Client: Which surface of the target does this binder cover?

Consultant: It covers a helix and the following loop on an RNA 2',3'-cyclic phosphodiesterase from Myxococcota, plus part of a neighboring helix. Structures and effects on binding are computed, not measured, with each verdict reflecting how a predicted interface scores.

Client: The target sequence is: MPRLFLGIDLPDEVKLDLQMMSCGIPDARWQQPEQLHLTLHFLGEVDGGDARRSSAALEQLDAPAFDMQLRGAGLFPPRGQPRILWVGVAAPEPVRLVHQRCARILDELGAEREHRKYAPHVTLARFAKTVDPRRVAQWVRGHSLYASASFRVDHVRLYSSVLSQGGPKYRTEAIYPLSG

The starting 93-residue minibinder is: SKKLTPAERKERARKGQAEVEKVIKILEAMAETVANKRLSKAEIEQSFETLLELRKILQILEYIPGVDQELFVLAANMLLAVGNGVKAQKAAQ

Folding the sequences together gives this model.
């Protein structure tokens, strides 16, 4: 069964920034450029019928195109042993609107989704249990002023995911334009 | 899962340290070049390719235990700074 998620791809210039930042912490598993994205919704493992219904329903998405800027760095969990390193989104109201409109479509369909508070972010790395949290904190402080160039978001993508030796590989299954 | 001897671990760490120091030296030279020279379009493209290669090298070296952690932080910050300098040169053209 395919694993699906809805997300926003990043421009090459922004991916270059993130690639340059993707070093300096031993025991980090840095995302490859092909893996860099902002997640809107995880749909999980779905059968082909549910995948087709979700893909078709998301064609109803009506939300404005907007400009996005990545800003700052943080951790999940925010305290204790870090598991995920991420960069955040400045002024996230527009991406939260897109997330909300996608969620409404998925809810009307009866699709299962994550209901936790949405925190827009781009994952840069995942950590082995052995990572030194002081090095991670030092890295975060050293990149706390990061800000990307502003870039236009004019579509959303439905991705499928397959685990491989190098981590997950993503395929674009559908593209949904935003208006404006 | 064969363990390295203490002497072998020390030697790997020493070699790893030297490799990170080489990356830092290359980044210092690139920073000086970007600060003092107007880069051609071809030189800008080559600079980005070199920066991405240095990043890949650092990612490999990060798996070597015993290398001074401060060097990795320094190298990562230098990569971003040099990259920003090359981007600024590109934007000026």
């Amino acid at each position: 069964m395919p694993r699906l998620f809805l997300g926003i791809d990043l421009p090459d210039e922004v991916k270059l920034d993130l690639q340059m930042m993707s070093c300096g912490i031993p025991d980090a598993r840095w995302q490859q450029p092909e893996q860099l994205h902002l997640t809107l919704h995880f749909l999980g493992e779905v059968d082909g019928g549910d995948a087709r219904r979700s893909s078709a329903a998301l064609e109803q998405l009506d939300a404005p195109a907007f400009d996005m800027q990545l800003r700052g760095a943080g951790l999940f969990p925010p305290r204790g042993q870090p598991r995920i390193l991420w960069v955040g989104v400045a002024a996230p109201e527009p991406v939260r609107l897109v997330h909300q409109r996608c969620a409404r479509i998925l809810d009307e369909l009866g699709a299962e989704r994550e209901h936790r508070k949405y925190a827009p972010h781009v994952t840069l790395a995942r950590f082995a249990k052995t990572v030194d949290p002081r090095r991670v904190a030092q890295w975060v402080r050293g990149h706390s002023l990061y800000a990307s160039a502003s870039f236009r978001v004019d579509h959303v993508r439905l991705y499928s995911s397959v685990l491989s030796q190098g981590g997950p590989k993503y395929r674009t299954e559908a593209i949904y334009p935003l208006s404006g | 899962s064969k363990k390295l001897t203490p002497a072998e671990r020390k030697e790997r760490a020493r070699k790893g340290q030297a490799e990170v120091e080489k990356v830092i030296k290359i980044l210092e030279a690139m920073a000086e070049t970007v600060a003092n020279k107007r880069l051609s379009k071809a030189e800008i493209e080559q600079s980005f390719e070199t920066l991405l290669e240095l990043r890949k090298i650092l990612q490999i070296l990060e798996y070597i235990p015993g290398v001074d952690q401060e060097l990795f932080v320094l190298a990562a910050n230098m990569l971003l700074a040099v990259g920003n300098g090359v981007k600024a040169q590109k934007a000026a053209q």

Take binder substitution L52→V. This leucine in helix 2 rests against target L16 and Q19.

Consultant: The mutant ranks worse than the start. It has no reliable modelled placement, perhaps because valine is too short to reach the target helix.

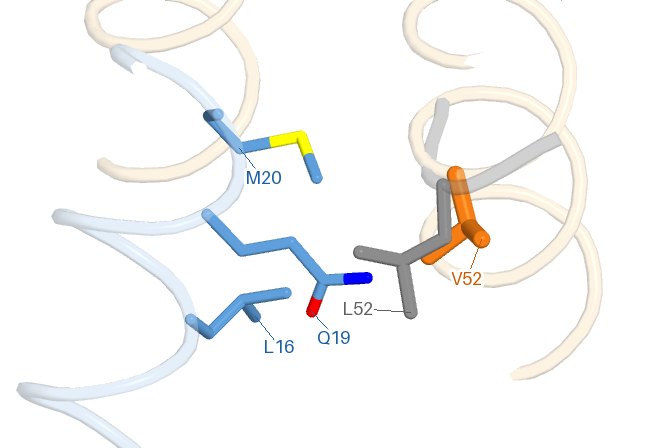
L52→V beside target L16, Q19 and M20, with the old side chain gray, the new one orange and target residues blue. The close-ups each come from a single predicted structure, whose polar contacts are dashed; the text goes by what most predictions agree on, which may be fewer bonds.

Client: What about L79→D in helix 3? The leucine only grazes target M20 and C23.

Consultant: That is predicted to be harmful, and the binding geometry becomes uncertain. Burying a charge beside those nonpolar side chains is probably costly.

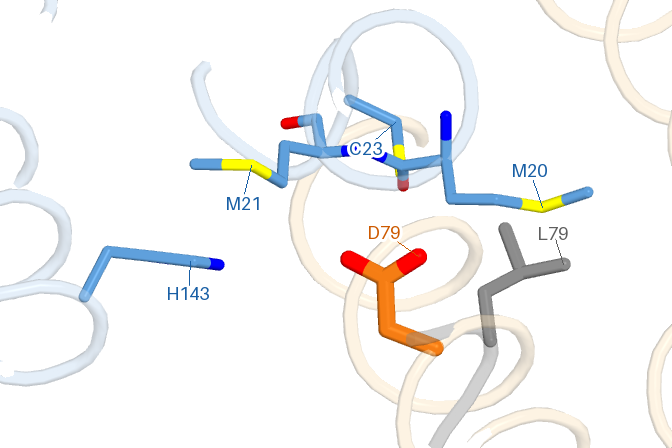
L79→D, overlaid on the earlier pose, near target M20, M21, C23 and H143.

Client: R55 in helix 2 lies against target Q19 and M20 and hydrogen-bonds to the former's backbone. How does R55→E fare?

Consultant: It is inferior by the score, with no dependable pose. Glutamate cannot donate that hydrogen bond, which may explain the loss.

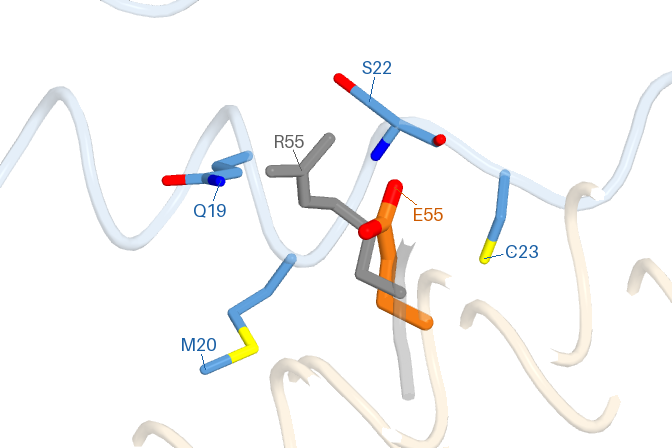
R55→E with target Q19, M20, S22 and C23.

Client: And E70→L in helix 3, where glutamate hydrogen-bonds to target Q138?

Consultant: It is expected to reduce affinity. No clear arrangement emerges, but this site plausibly needs a polar group. The start remains the working design.

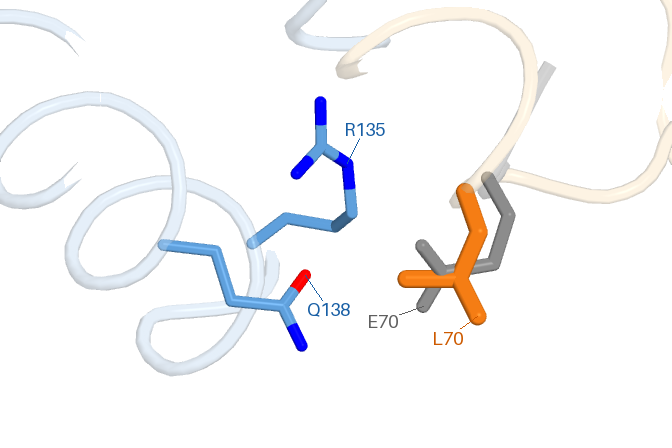
E70→L beside target R135 and Q138.

Client: L51 in helix 2 touches target M20. What does L51→Y do?

Consultant: The substitution is computed to be unfavorable. The binder's position is unresolved, possibly because tyrosine is too bulky here.

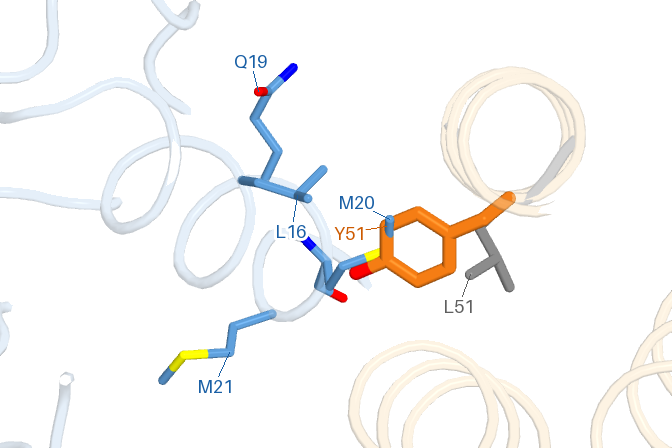
L51→Y, superimposed on the earlier pose, near target L16, Q19, M20 and M21.

Client: What about E70→D, again replacing the glutamate that bonds to target Q138?

Consultant: This ranks far better and becomes the working design. Aspartate forms a salt bridge with target R135. Unlike leucine, it keeps the negative charge, and its shorter reach seems to position that charge well for the arginine.

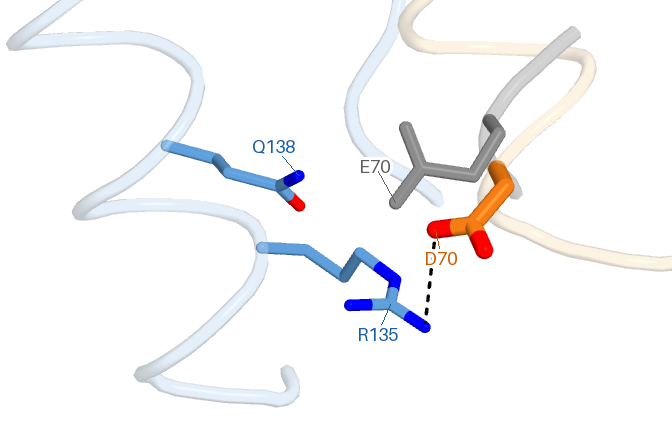
E70→D with target R135 and Q138.

Client: A76 in helix 3 sits against target C23. How does A76→Q compare?

Consultant: It ranks far worse. Glutamine keeps that contact and adds hydrogen bonds to target H143 and the backbone of target M21, while binder R55 gains contact with target M20. However, binder D70 loses its salt bridge. The larger residue may shift the helix, costing more than the new bonds repay.

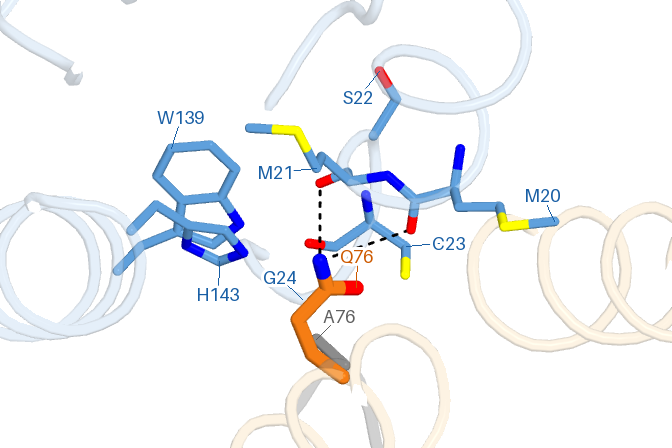
A76→Q among target M21, C23, W139 and H143.

Client: E62 in helix 2 lies along the target loop from C23 to P26, hydrogen-bonding to target W30 and the backbone of target G24 and I25. What happens with E62→H?

Consultant: It is predicted to be very harmful, leaving no trustworthy placement. A shorter, rigid ring probably fits this loop poorly.

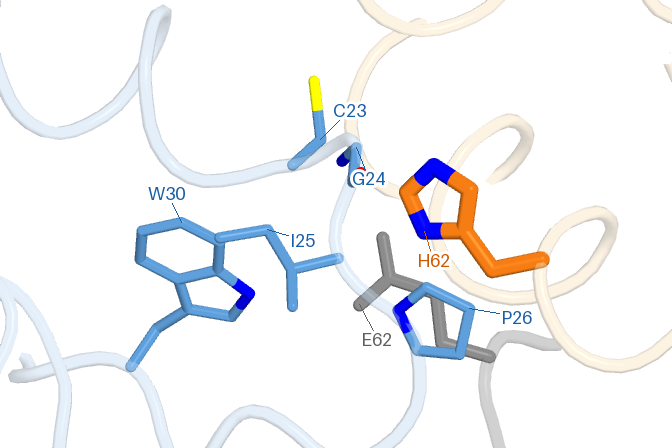
E62→H beside target C23, G24, I25, P26 and W30.

Client: And L52→W, at the leucine touching target L16 and Q19?

Consultant: That mutant is far inferior by the score, and its pose is uncertain. Since valine also loses, the site appears to suit leucine's particular size and shape.

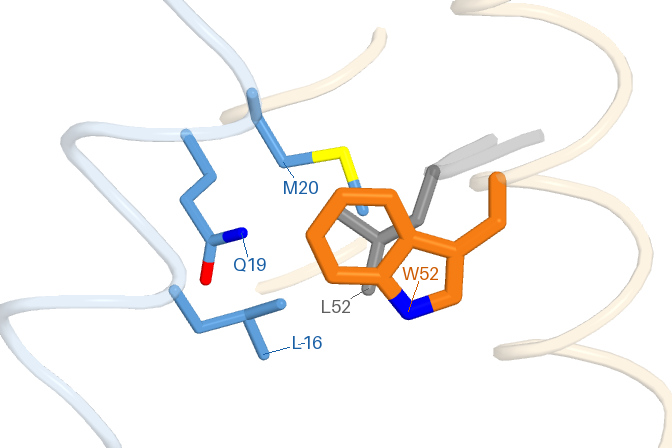
L52→W with target L16, Q19 and M20.

Client: G83 in helix 3 hardly reaches target M20. What does G83→F do?

Consultant: It is expected to enhance affinity greatly, and joins D70 in the working design. The ring lies against target L16, D17 and M20, and binder L52 now reaches that methionine too. Phenylalanine likely fills an empty space and buries nonpolar surface. Replacing glycine may also steady the helix.

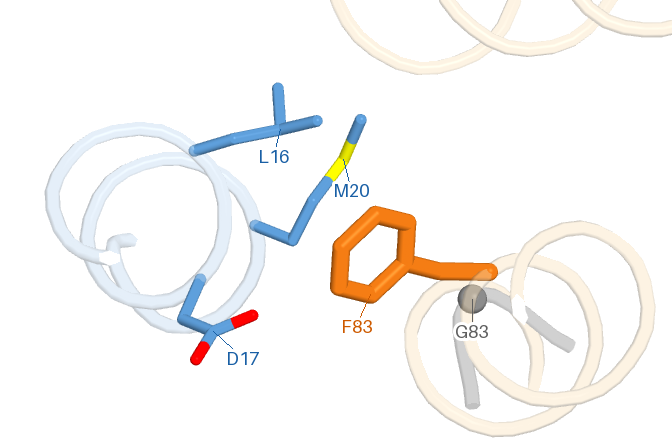
G83→F beside target L16, D17 and M20.

Client: How about E62→Q? The glutamate currently touches target C23, G24 and P26, with hydrogen bonds to target W30 and the target G24 backbone.

Consultant: It is predicted to be harmless, ranking about level, so E62 stays. Glutamine only brushes target I25, P26 and D27, and binder V73 loses contact with target Q138. Gains elsewhere may compensate: binder R55 bonds to the target S22 backbone, and binder L80 meets target M20 and M21.

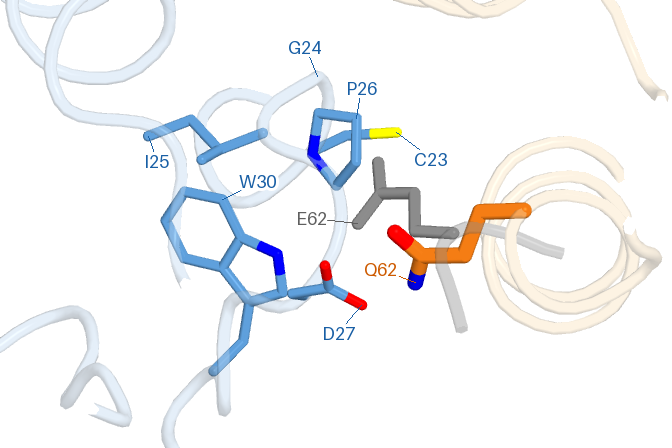
E62→Q with target C23 through D27 and W30.

Client: K87 in helix 3 forms a salt bridge with target D17. What of K87→H?

Consultant: That is computed to be strongly unfavorable, with no well-defined pose. Histidine is shorter and mostly neutral, so it presumably cannot sustain the charge pairing.

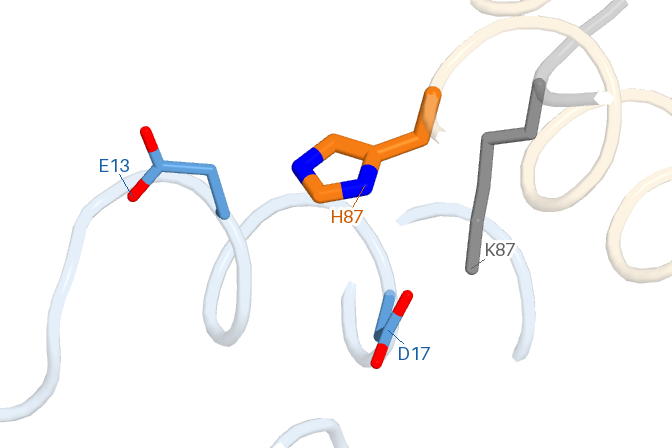
K87→H near target E13 and D17.

Client: F72 in helix 3 leans on target P26. How does F72→L fare?

Consultant: It is superior by the score and enters the working design. Leucine makes no lasting target contact. Binder L80 gains contact with target M20, while binder E62 and V73 lose packing against target G24 and Q138, respectively. These contacts do not clearly explain the improvement.

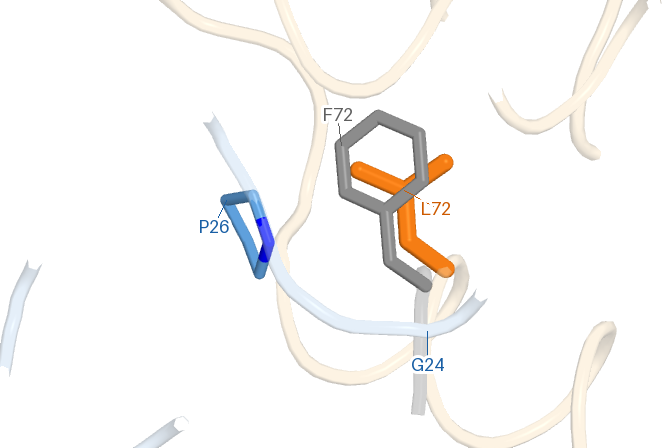
F72→L beside target G24 and P26.

Client: Consider E62→K. The glutamate now touches target C23, I25 and P26, and hydrogen-bonds to target W30 and the target G24 backbone. Its own backbone bonds to that of target D27.

Consultant: This is expected to reduce affinity sharply. Lysine bonds to the target A28 backbone instead. Binder Y63 loses its bond there and its packing against target D27, and binder Q59 leaves target W30. New contacts from binder R55 and L80 apparently cannot compensate. With glutamine tolerated and histidine not, the loop seems to favor glutamate's shape without requiring its charge.

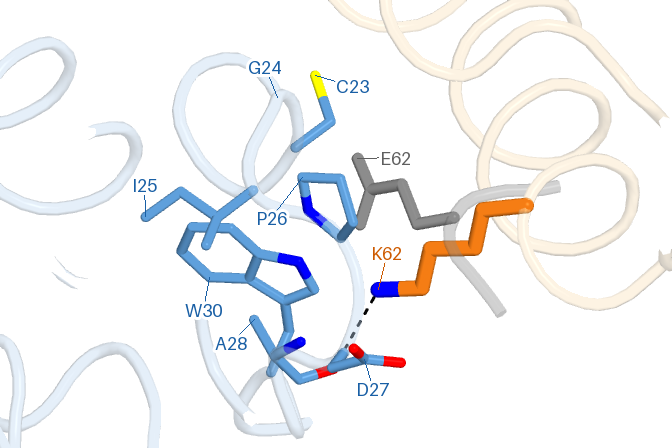
E62→K with target C23 through A28 and W30.

Client: Q69 in helix 3 touches target P26 and hydrogen-bonds to target R135. What about Q69→D?

Consultant: It ranks about the same, so Q69 stays. Aspartate keeps the proline contact but makes no bond to the arginine. General attraction between their charges might offset that loss.

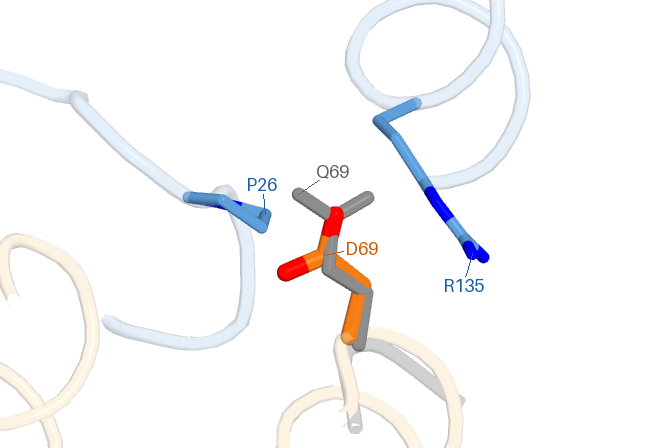
Q69→D beside target P26 and R135.

Client: And V73→S in helix 3? The valine now only skims target G24, R135 and Q138.

Consultant: It is computed to be neutral and is not carried forward. Serine lightly touches the first two, and binder E62 regains packing against target G24. This peripheral side chain probably contributes little.

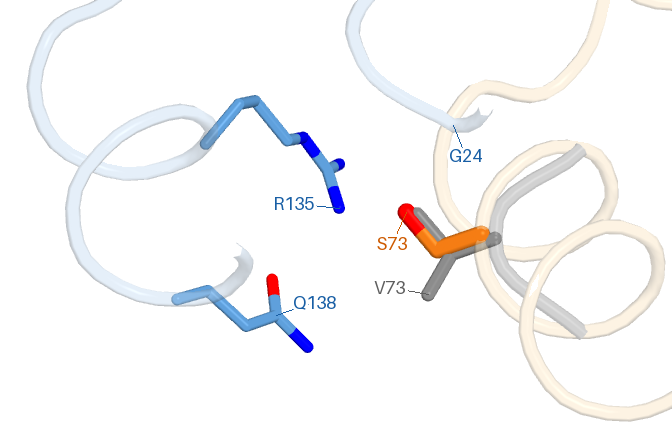
V73→S near target G24, R135 and Q138.

Client: Which design ranks best overall?

Consultant: E70→D/F72→L/G83→F, which ranks far better than the start and has a confidently predicted interface. Its sequence is: SKKLTPAERKERARKGQAEVEKVIKILEAMAETVANKRLSKAEIEQSFETLLELRKILQILEYIPGVDQDLLVLAANMLLAVFNGVKAQKAAQ

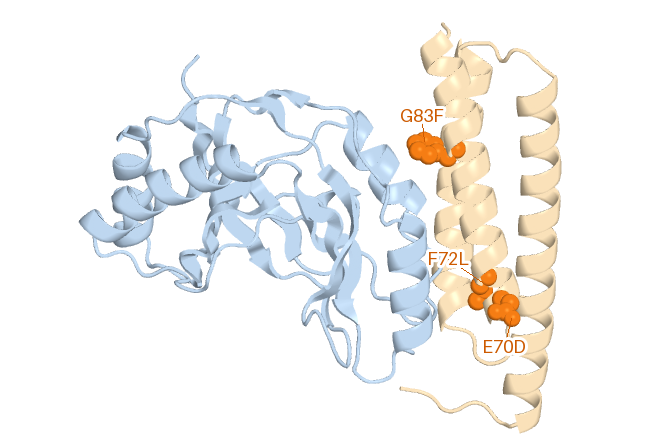
The whole final complex, with the target pale blue, the binder pale orange and the E70→D/F72→L/G83→F side chains as orange spheres.

Client: What does this target want from a binder?

Consultant: The predictions favor a fitted nonpolar patch over target L16 and M20, built from binder F48, L51, L52, L79, L80 and F83. Position 83 rewards an aromatic ring, whereas 51 and 52 prefer leucine to the alternatives tried. Salt bridges flank this patch, from binder D70 to target R135 and binder K87 to target D17.

Along the target loop, the favored design uses binder R55, L58, Q59, Y63 and a small A76, with glutamate or glutamine suitable at 62. Leucine is preferred to phenylalanine at binder position 72, while 69 and 73 allow some latitude.

The predictions argue against acids at binder positions 55 and 79, leucine at 70, glutamine at 76, histidine at 87, and histidine or lysine at 62.